# Reading a Lysine-Studded Helix: A Nanobody Worked Through Edit by Edit

Begin with a lysine. It stands on a helix of the target, among other lysines and several glutamates, close to the edge of a β-strand. Its long side chain offers a binder two things at once: a greasy stem to lean on and a positive charge to pair with. What should a binder place against it?

The target is a bacterial YbaB/EbfC family DNA-binding protein, and the binder is a nanobody. Every structure and every outcome here is computed by structure prediction; nothing has been measured at the bench.

Target sequence: MELRKEAKNIQAKLKKIHIEASDDNNNVKITMDAEQKVLKVEILQEVAKEQMESALVDAMNKAIKKSQEIAAENMKGILGDLSAGM

Starting nanobody: QVQLVESGGGSVQPGESLRLSCQASGRIFSFLSMAWYRQAPGKQRELVARIYTDGTKIYGDSAWGRFTISRDNTRNTVYLQMTSLNVEDTAVYYCNGAFSTSGSSLGGIQYWGRGTQVTVSS

Folding the sequences together gives this model.
Amino acid sequence: MELRKEAKNIQAKLKKIHIEASDDNNNVKITMDAEQKVLKVEILQEVAKEQMESALVDAMNKAIKKSQEIAAENMKGILGDLSAGM
Amino acid sequence: QVQLVESGGGSVQPGESLRLSCQASGRIFSFLSMAWYRQAPGKQRELVARIYTDGTKIYGDSAWGRFTISRDNTRNTVYLQMTSLNVEDTAVYYCNGAFSTSGSSLGGIQYWGRGTQVTVSS
């Protein structure tokens, strides 16, 4: 029962955490929550199609990687709590 | 060694804005992820926002939509622009610096400022 409650709490927390990531050249900005729902894509500069495609890949991968790190961090908290409760 | 000094706190009325600054000593600022945490009386310290060395930002629920984190590596300074403040934003705000890409829970070296008080009251 306690593990199910903690899992729901983490899901709710991840939905409330917001991530903003941009490519290295600041051509595009991606906003998503920590459950990887994309909320906004902002074109910051007009560049050639191929440059924009690369910028999107870069920004999206940065945002996705950060969401995975945040999720893993919150799971470490659960595992630590379970260990301490034993 | 890094020392973090917060400034810009104060008393304001609901709906007003404040800009917090945190200046870091030393030459390693550009290698740190920087964050703002806050702690209200009787509550646990919570993440407000973090900005990583690649410019990626995360915002906690209390900050999203109202607060903006930014950094200036040439001035060794991180900022928190707070708008639409309400009484629930009253807290001591702490600057944090860390080498870890995910912040404090990975066990990396962390630096903390002494905090700056923000009070929102009518």
């Amino acid at each position: 029962m306690e593990l199910r409650k903690e899992a729901k709490n983490i899901q709710a927390k991840l939905k409330k955490i917001h991530i903003e990531a941009s490519d290295d050249n600041n051509n595009v900005k991606i906003t998503m929550d920590a459950e990887q729902k994309v909320l906004k894509v902002e074109i910051l500069q007009e560049v050639a199609k191929e440059q924009m495609e690369s910028a999107l890949v870069d920004a999206m991968n940065k945002a996705i990687k950060k969401s995975q790190e945040i999720a893993a961090e919150n799971m470490k908290g659960i595992l630590g709590d379970l260990s301490a409760g034993m | 060694q890094v020392q973090l000094v917060e400034s810009g706190g104060g008393s304001v009325q609901p709906g007003e804005s404040l800009r917090l600054s945190c200046q870091a000593s030393g030459r390693i600022f550009s290698f740190l992820s920087m964050a703002w945490y806050r702690q209200a009386p009787g509550k646990q310290r919570e993440l407000v926002a973090r900005i990583y060395t690649d410019g990626t930002k995360i915002y906690g629920d209390s900050a999203w939509g109202r607060f903006t984190i930014s950094r200036d590596n040439t001035r060794n300074t991180v900022y928190l622009q707070m708008t639409s403040l309400n009484v629930e934003d009253t807290a001591v705000y702490y600057c944090n610096g860390a080498f870890s890409t995910s912040g404090s829970s990975l066990g990396g070296i962390q630096y903390w400022g002494r905090g700056t008080q923000v009070t929102v009251s009518s």

Residues are numbered sequentially along each chain as shown. The lysine is target K66. In the starting model, Y52, T56 and I58 of the binder's CDR2 lie against the target's helix and strand, and K57 and Y59 pair with the strand backbone at E20 and H18. Framework residues D61 and W64 extend the contact, and CDR3 reaches target E73. Each variant below is compared with the reference, meaning the best design so far.

## 1. Y52W

Q: Position 52 is in CDR2. What happens when its tyrosine becomes a larger aromatic, in the edit Y52W?

A: Computed binding stays about level, and the reference keeps Y52. The tyrosine rests against target K66, and the tryptophan does the same. One flat aromatic replaces another on the lysine's stem, which probably explains why so little changes.

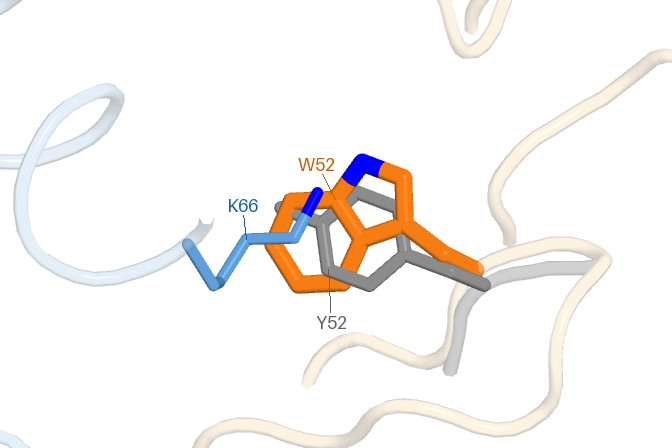
Close-up of Y52W beside target K66, with the old side chain in gray, the new one in orange and the target in blue. Each close-up shows one of several predicted models, with close polar atoms joined by dashes; only those that persist from model to model count as bonds in the text.

## 2. Y52D/T56V/S102T

Q: Now take three edits together: Y52D and T56V in CDR2, and S102T in CDR3. How does the combination compare?

A: This variant is predicted to bind more tightly, and all three edits enter the reference. D52 forms a salt bridge with target K66, though it also sits near the like-charged E69. V56 keeps T56's contacts with target A21 and K66 and adds K62. At 102, a glancing touch on E69 and E73 gives way to no steady contact, while unedited I58 trades target I19 for K66. The new charge pairing may well help, but the three edits arrive together and none can be credited alone.

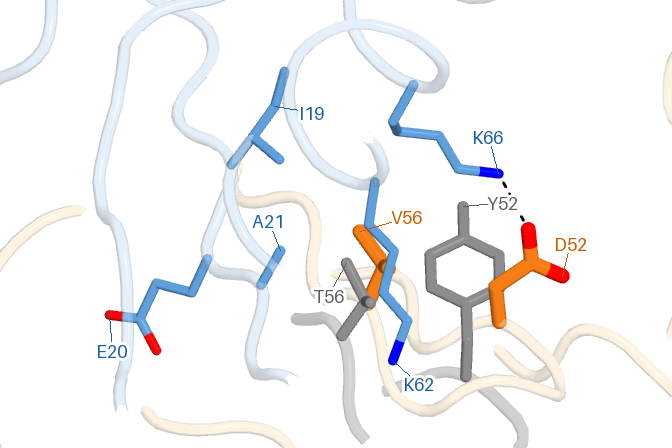
Close-up of T56V and Y52D with target I19, E20, A21, K62 and K66.

## 3. V56I

Q: V56 touches both strand and helix. What does one more carbon do there, in the edit V56I?

A: Predicted binding is weaker, so V56 stays. The valine contacts target A21, K62 and K66; the isoleucine keeps the two lysines but loses A21. Binder D61 gains a backbone hydrogen bond with target K16, yet the variant still falls behind. The likely reason is size: the bulkier side chain seems to suit this spot less well.

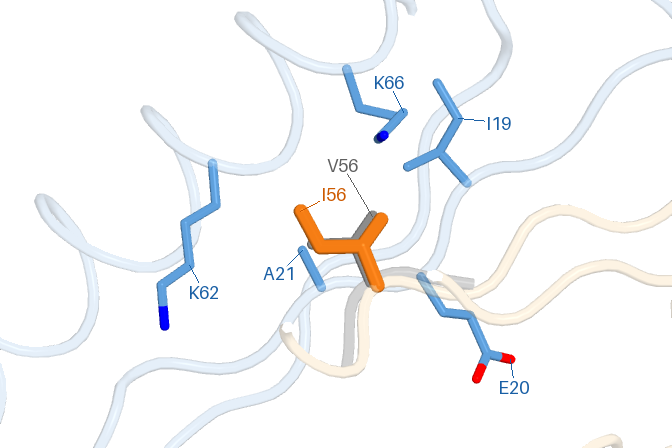
Close-up of V56I with target I19, E20, A21, K62 and K66.

## 4. D52L

Q: Return to position 52. What if the acid becomes a greasy side chain of similar reach, in the edit D52L?

A: Computed binding goes down sharply, and D52 remains in the reference. The aspartate's salt bridge with target K66 disappears, leaving the leucine merely resting against that lysine. S104 in CDR3 picks up a hydrogen bond to target E73, which does not make up the difference. The inference is that K66 rewards an opposite charge here more than it rewards grease.

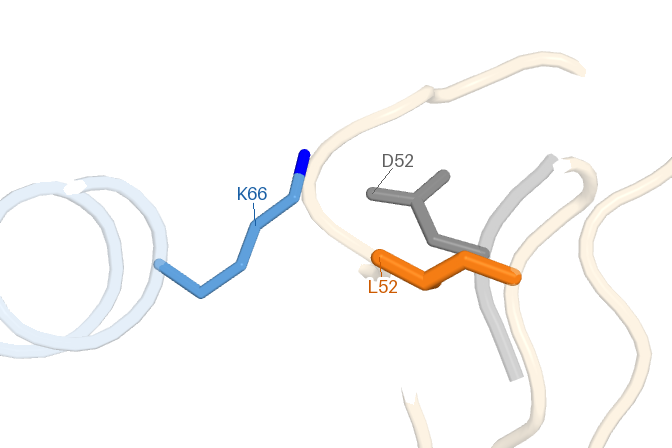
Close-up of D52L beside target K66.

## 5. I58V

Q: Position 58, also in CDR2, faces the helix. What follows from trimming one carbon, in the edit I58V?

A: This variant is expected to be a stronger binder, and V58 joins the reference. The valine touches the same target residues as the isoleucine did, K66 and I70. Elsewhere, S104 gains a hydrogen bond to target E73. A slimmer side chain may simply fit better, but the contacts at position 58 look the same and cannot confirm it.

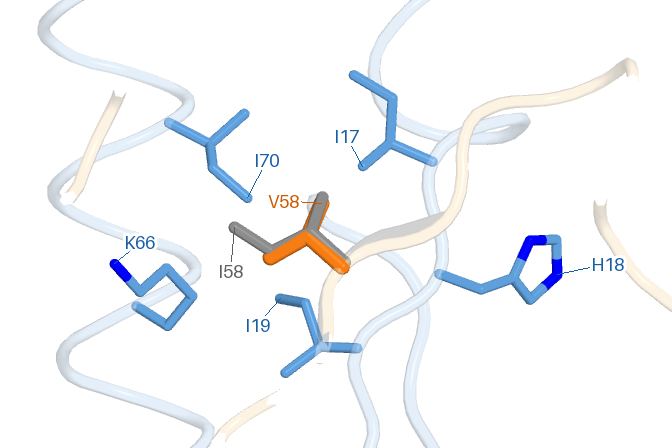
Close-up of I58V with target I17, H18, I19, K66 and I70.

## 6. V58K/Y59N/L106R

Q: Three polar or charged side chains go in at once: V58K and Y59N in CDR2, and L106R in CDR3. What becomes of the interface?

A: Predicted binding is far weaker, and none of the three is kept. In the reference, V58 lies against target K66 and I70, Y59 pairs with the backbone of H18 and covers E20, and L106 leans on K76. With the edits, the model no longer settles on a placement it can trust, so there are no new contacts to read. Two of the edits bring positive charge towards target lysines, a plausible source of trouble, but the shares of the three cannot be separated.

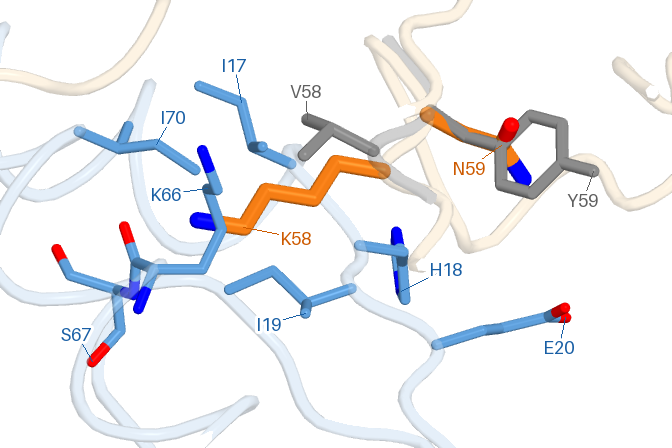
Close-up of V58K and Y59N, laid onto the earlier design's pose, with target I17, H18, I19, E20, K66, S67 and I70.

## 7. K57P

Q: K57 sits in the stretch of CDR2 that runs beside the target's strand. What does a proline do there, in the edit K57P?

A: Computed binding drops steeply, and K57 stays. In the reference, the backbone of K57 hydrogen-bonds with the backbone of target E20. With proline, no reliable placement emerges. Proline is stiff and lacks the backbone N–H of other residues, so it is likely a poor fit for strand-to-strand pairing.

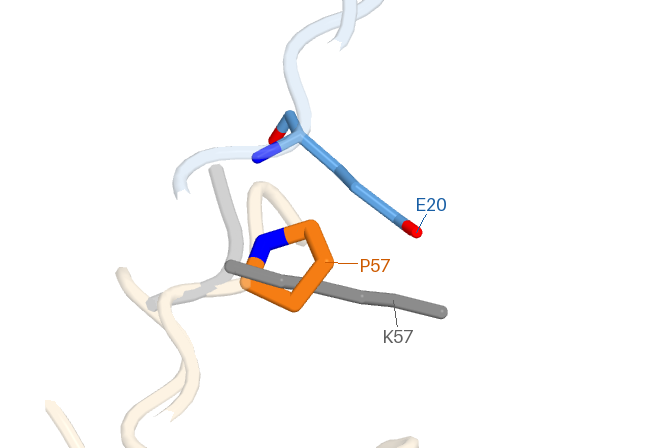
Close-up of K57P, laid onto the earlier design's pose, with target E20.

## 8. F31K

Q: Some positions lie away from the contact surface. What happens when CDR1 swaps an aromatic for a positive charge, in the edit F31K?

A: Computed binding goes up, and K31 is carried forward. Yet neither the phenylalanine nor the lysine holds any steady contact with the target, and S104 even loses its hydrogen bond and packing at target E73. The contacts do not explain this gain, and it is best left as an open question.

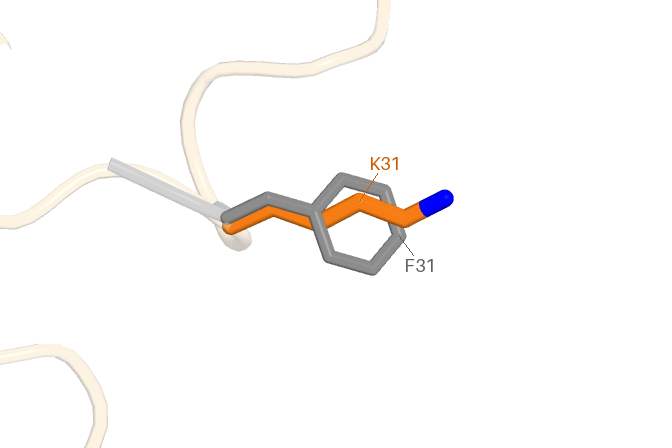
Close-up of F31K, with no target residue close enough to be drawn.

## 9. D52Y/K57R/T102Q

Q: Three edits again: D52Y and K57R in CDR2, and T102Q in CDR3. Where does the sum land?

A: The variant is predicted to bind more weakly, and the reference is unchanged. Y52 rests on target K66 but gives up D52's salt bridge. R57 keeps the backbone bond with target E20 and adds a salt bridge to it, while coming near the like-charged K29. T102 had been packing against target E69; Q102 only grazes E73. V56 also loses K62. Losing the acid opposite K66 may contribute, though the edits cannot be judged one by one.

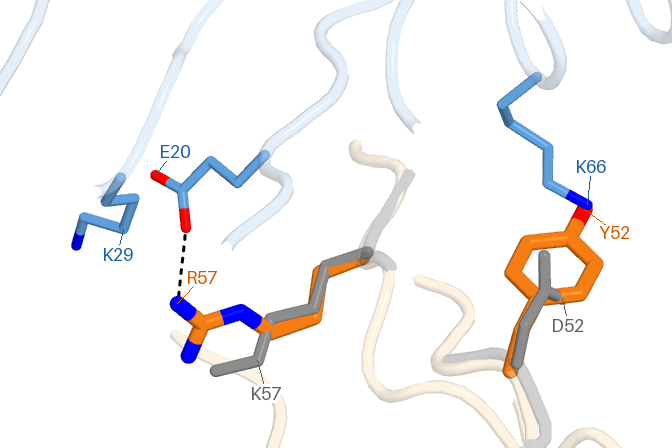
Close-up of K57R and D52Y with target E20, K29 and K66.

## 10. Y59R

Q: Y59 lies beside an acidic target residue, E20. What does an arginine do in its place, in the edit Y59R?

A: Predicted binding is much weaker, and Y59 stays. This is a surprise if one only counts contacts: R59 keeps the backbone bond with target H18 and gains a salt bridge with E20. What it gives up is the tyrosine's aromatic packing on E20. Nearby, W64 shifts its hydrogen bond from target H18 to the backbone of K16 and leaves T31 for K16. Perhaps the aromatic ring helps hold this corner together in a way that a flexible charged chain does not.

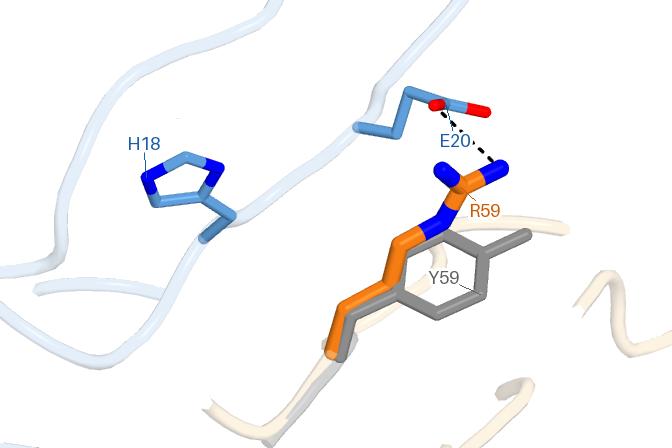
Close-up of Y59R with target H18 and E20.

## 11. T101S

Q: T101 is in CDR3. What if it loses its methyl group but keeps its hydroxyl, in the edit T101S?

A: There is no real change in computed binding, and T101 stays. The threonine hydrogen-bonds to target E69. The serine keeps that bond and adds others to K66, one of them through its own backbone, while S104 regains a bond to E73. The shared hydroxyl probably makes the two residues near equivalents, and the extra bonds bring no predicted benefit.

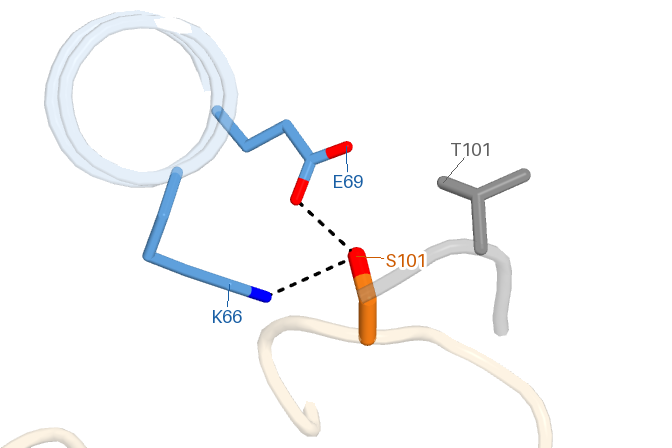
Close-up of T101S with target K66 and E69, the old binder laid onto the new pose.

## 12. L106S

Q: L106, late in CDR3, is greasy. Does it matter if it turns small and polar, in the edit L106S?

A: The variant comes out about even with the reference, which keeps L106. The leucine packs against target K76; the serine instead hydrogen-bonds to E73. One modest contact seems to stand in for another.

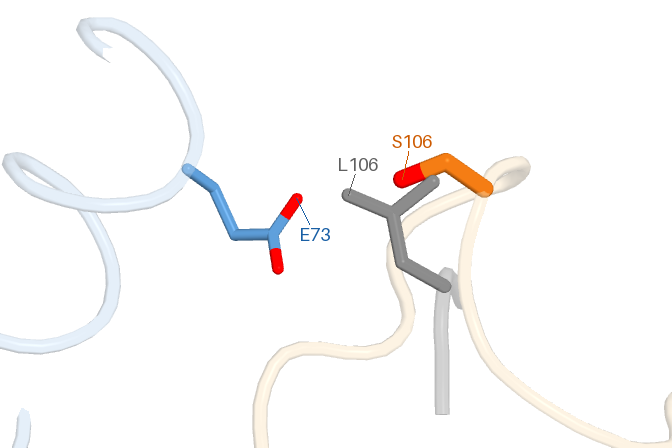
Close-up of L106S with target E73, the old binder laid onto the new pose.

## 13. D52E

Q: Suppose position 52 keeps its negative charge on a longer arm, in the edit D52E. What then?

A: Predicted binding holds steady, and D52 remains. Glutamate preserves the salt bridge with target K66 and also packs along that lysine, while T101 loses its hydrogen bond to E69. The retained charge is the likely reason the two acids perform alike.

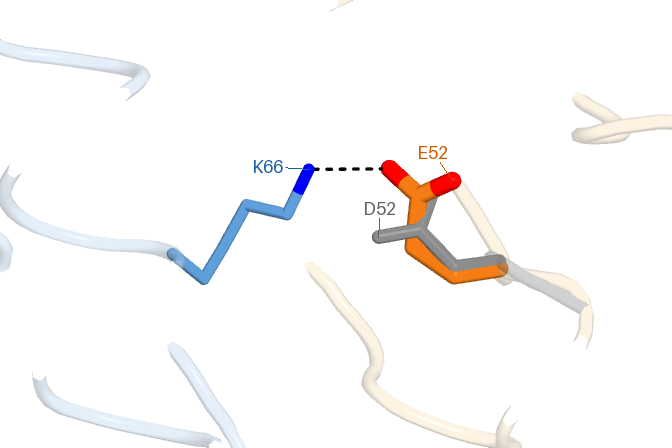
Close-up of D52E beside target K66.

## 14. S105P

Q: S105 sits in CDR3, near the helix. What does a rigid proline change there, in the edit S105P?

A: Computed binding is essentially unmoved, and S105 stays. In the starting model this serine hydrogen-bonded to target E73, but in the current reference it only brushes against it. The proline makes no steady contact, so little was there to lose.

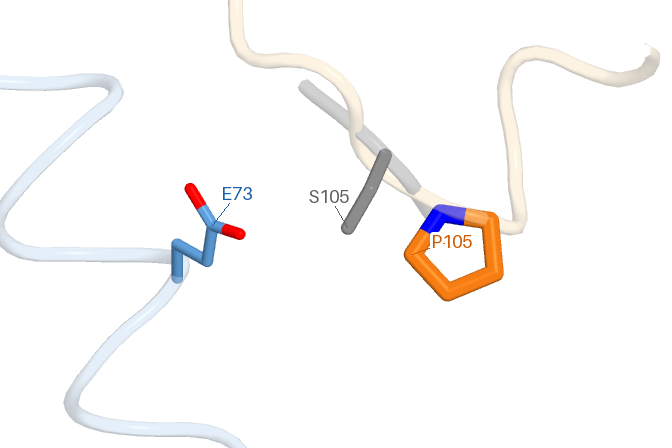
Close-up of S105P beside target E73.

## 15. S105T

Q: And if the same serine gains a methyl group instead, in the edit S105T?

A: The two designs are predicted to bind about equally well, so S105 is kept. T105 grazes target E73 much as the serine does, and S104 recovers a hydrogen bond to E73. A small change at a lightly used position plausibly has a small effect.

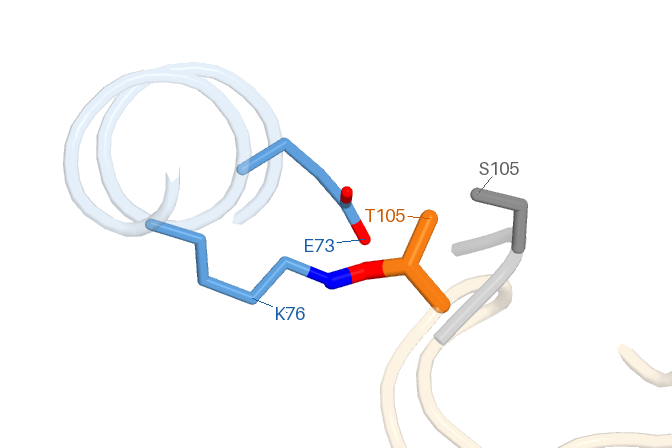
Close-up of S105T with target E73 and K76.

## 16. Y59D

Q: Back to position 59, this time with an acid, in the edit Y59D. How does it fare?

A: This variant is expected to be a weaker binder, and the tyrosine holds its place. The backbone bond with target H18 survives, but the packing on E20 is gone and D59 now sits close to that glutamate. Two negative charges side by side should repel, which offers a reasonable explanation.

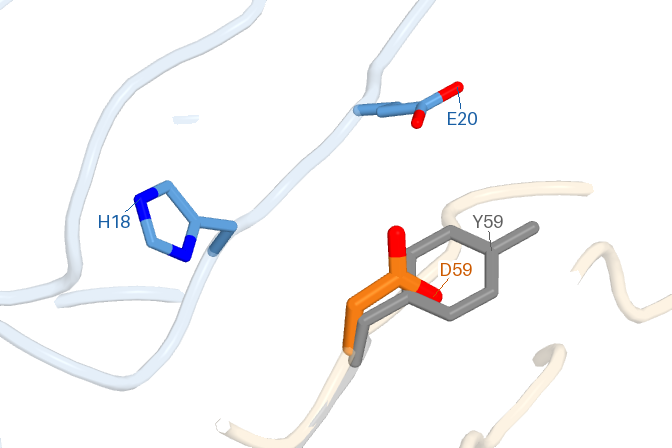
Close-up of Y59D with target H18 and E20.

## 17. K57L/Y59Q/L106Y

Q: One more combination: K57L and Y59Q in CDR2, with L106Y in CDR3. What is the result?

A: Predicted binding is weaker, and none of these edits is adopted. L57 keeps the backbone bond with target E20 and packs on it as well. Q59 keeps the backbone bond with H18 but loses the tyrosine's packing on E20. Y106 has no steady contact, where L106 had leaned on K76. The lost packing may matter, but the blame cannot be divided among the three.

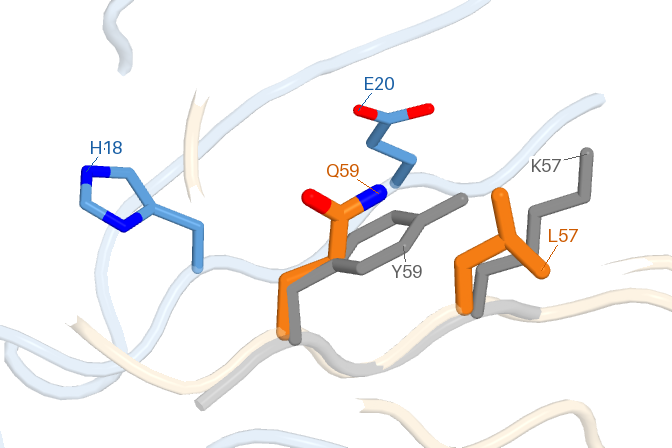
Close-up of Y59Q and K57L with target H18 and E20.

## The design that remains

The overall best is the reference after F31K. It differs from the start by Y52D, T56V, S102T, I58V and F31K, and is predicted to bind far more tightly than the starting nanobody.

Final nanobody: QVQLVESGGGSVQPGESLRLSCQASGRIFSKLSMAWYRQAPGKQRELVARIDTDGVKVYGDSAWGRFTISRDNTRNTVYLQMTSLNVEDTAVYYCNGAFSTTGSSLGGIQYWGRGTQVTVSS

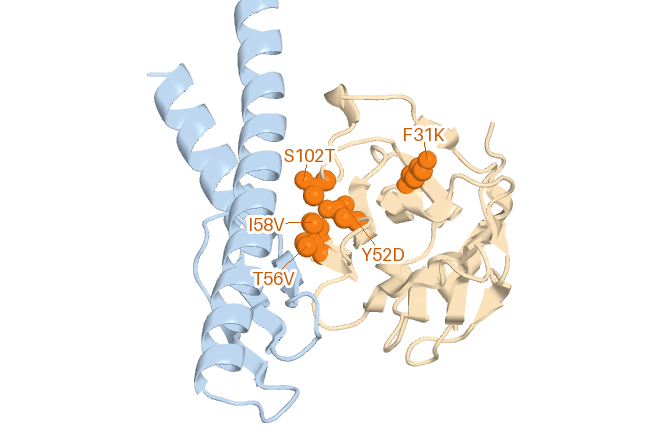
The whole final complex, target in pale blue and binder in pale orange, with the side chains that differ from the start shown as orange spheres.

## What this target wants from a binder

The predictions favor an acid at position 52, opposite target K66. Aspartate and glutamate score alike, leucine is far worse, and a return to tyrosine fares worse in company with other edits. Against the helix and the neighbouring strand, they favor compact, branched, greasy side chains: valine beats isoleucine at both 56 and 58.

Along the target's strand, they favor keeping the backbone pairing of 57 and 59 with E20 and H18. Proline at 57 is best avoided. Tyrosine is the preferred residue at 59: arginine and aspartate each lower predicted binding on their own, even with the backbone bond intact, and asparagine and glutamine appear only in losing combinations. Framework residues D61 and W64 support this edge, though neither was edited.

CDR3 looks more forgiving. A small hydroxyl residue serves at 101, threonine at 102 came in with a winning group, and 105 tolerates several small residues. At 106, leucine and serine are equivalent, while arginine and tyrosine were tried only in combinations that lost. The lysine at 31 helps in the predictions for reasons the contacts do not show.

The broader lesson is to match charge where a partner is waiting, keep side chains slim where the helix meets the strand, and protect the backbone pairing. A new hydrogen bond or salt bridge is not a gain in itself; it has to be weighed against the packing it replaces.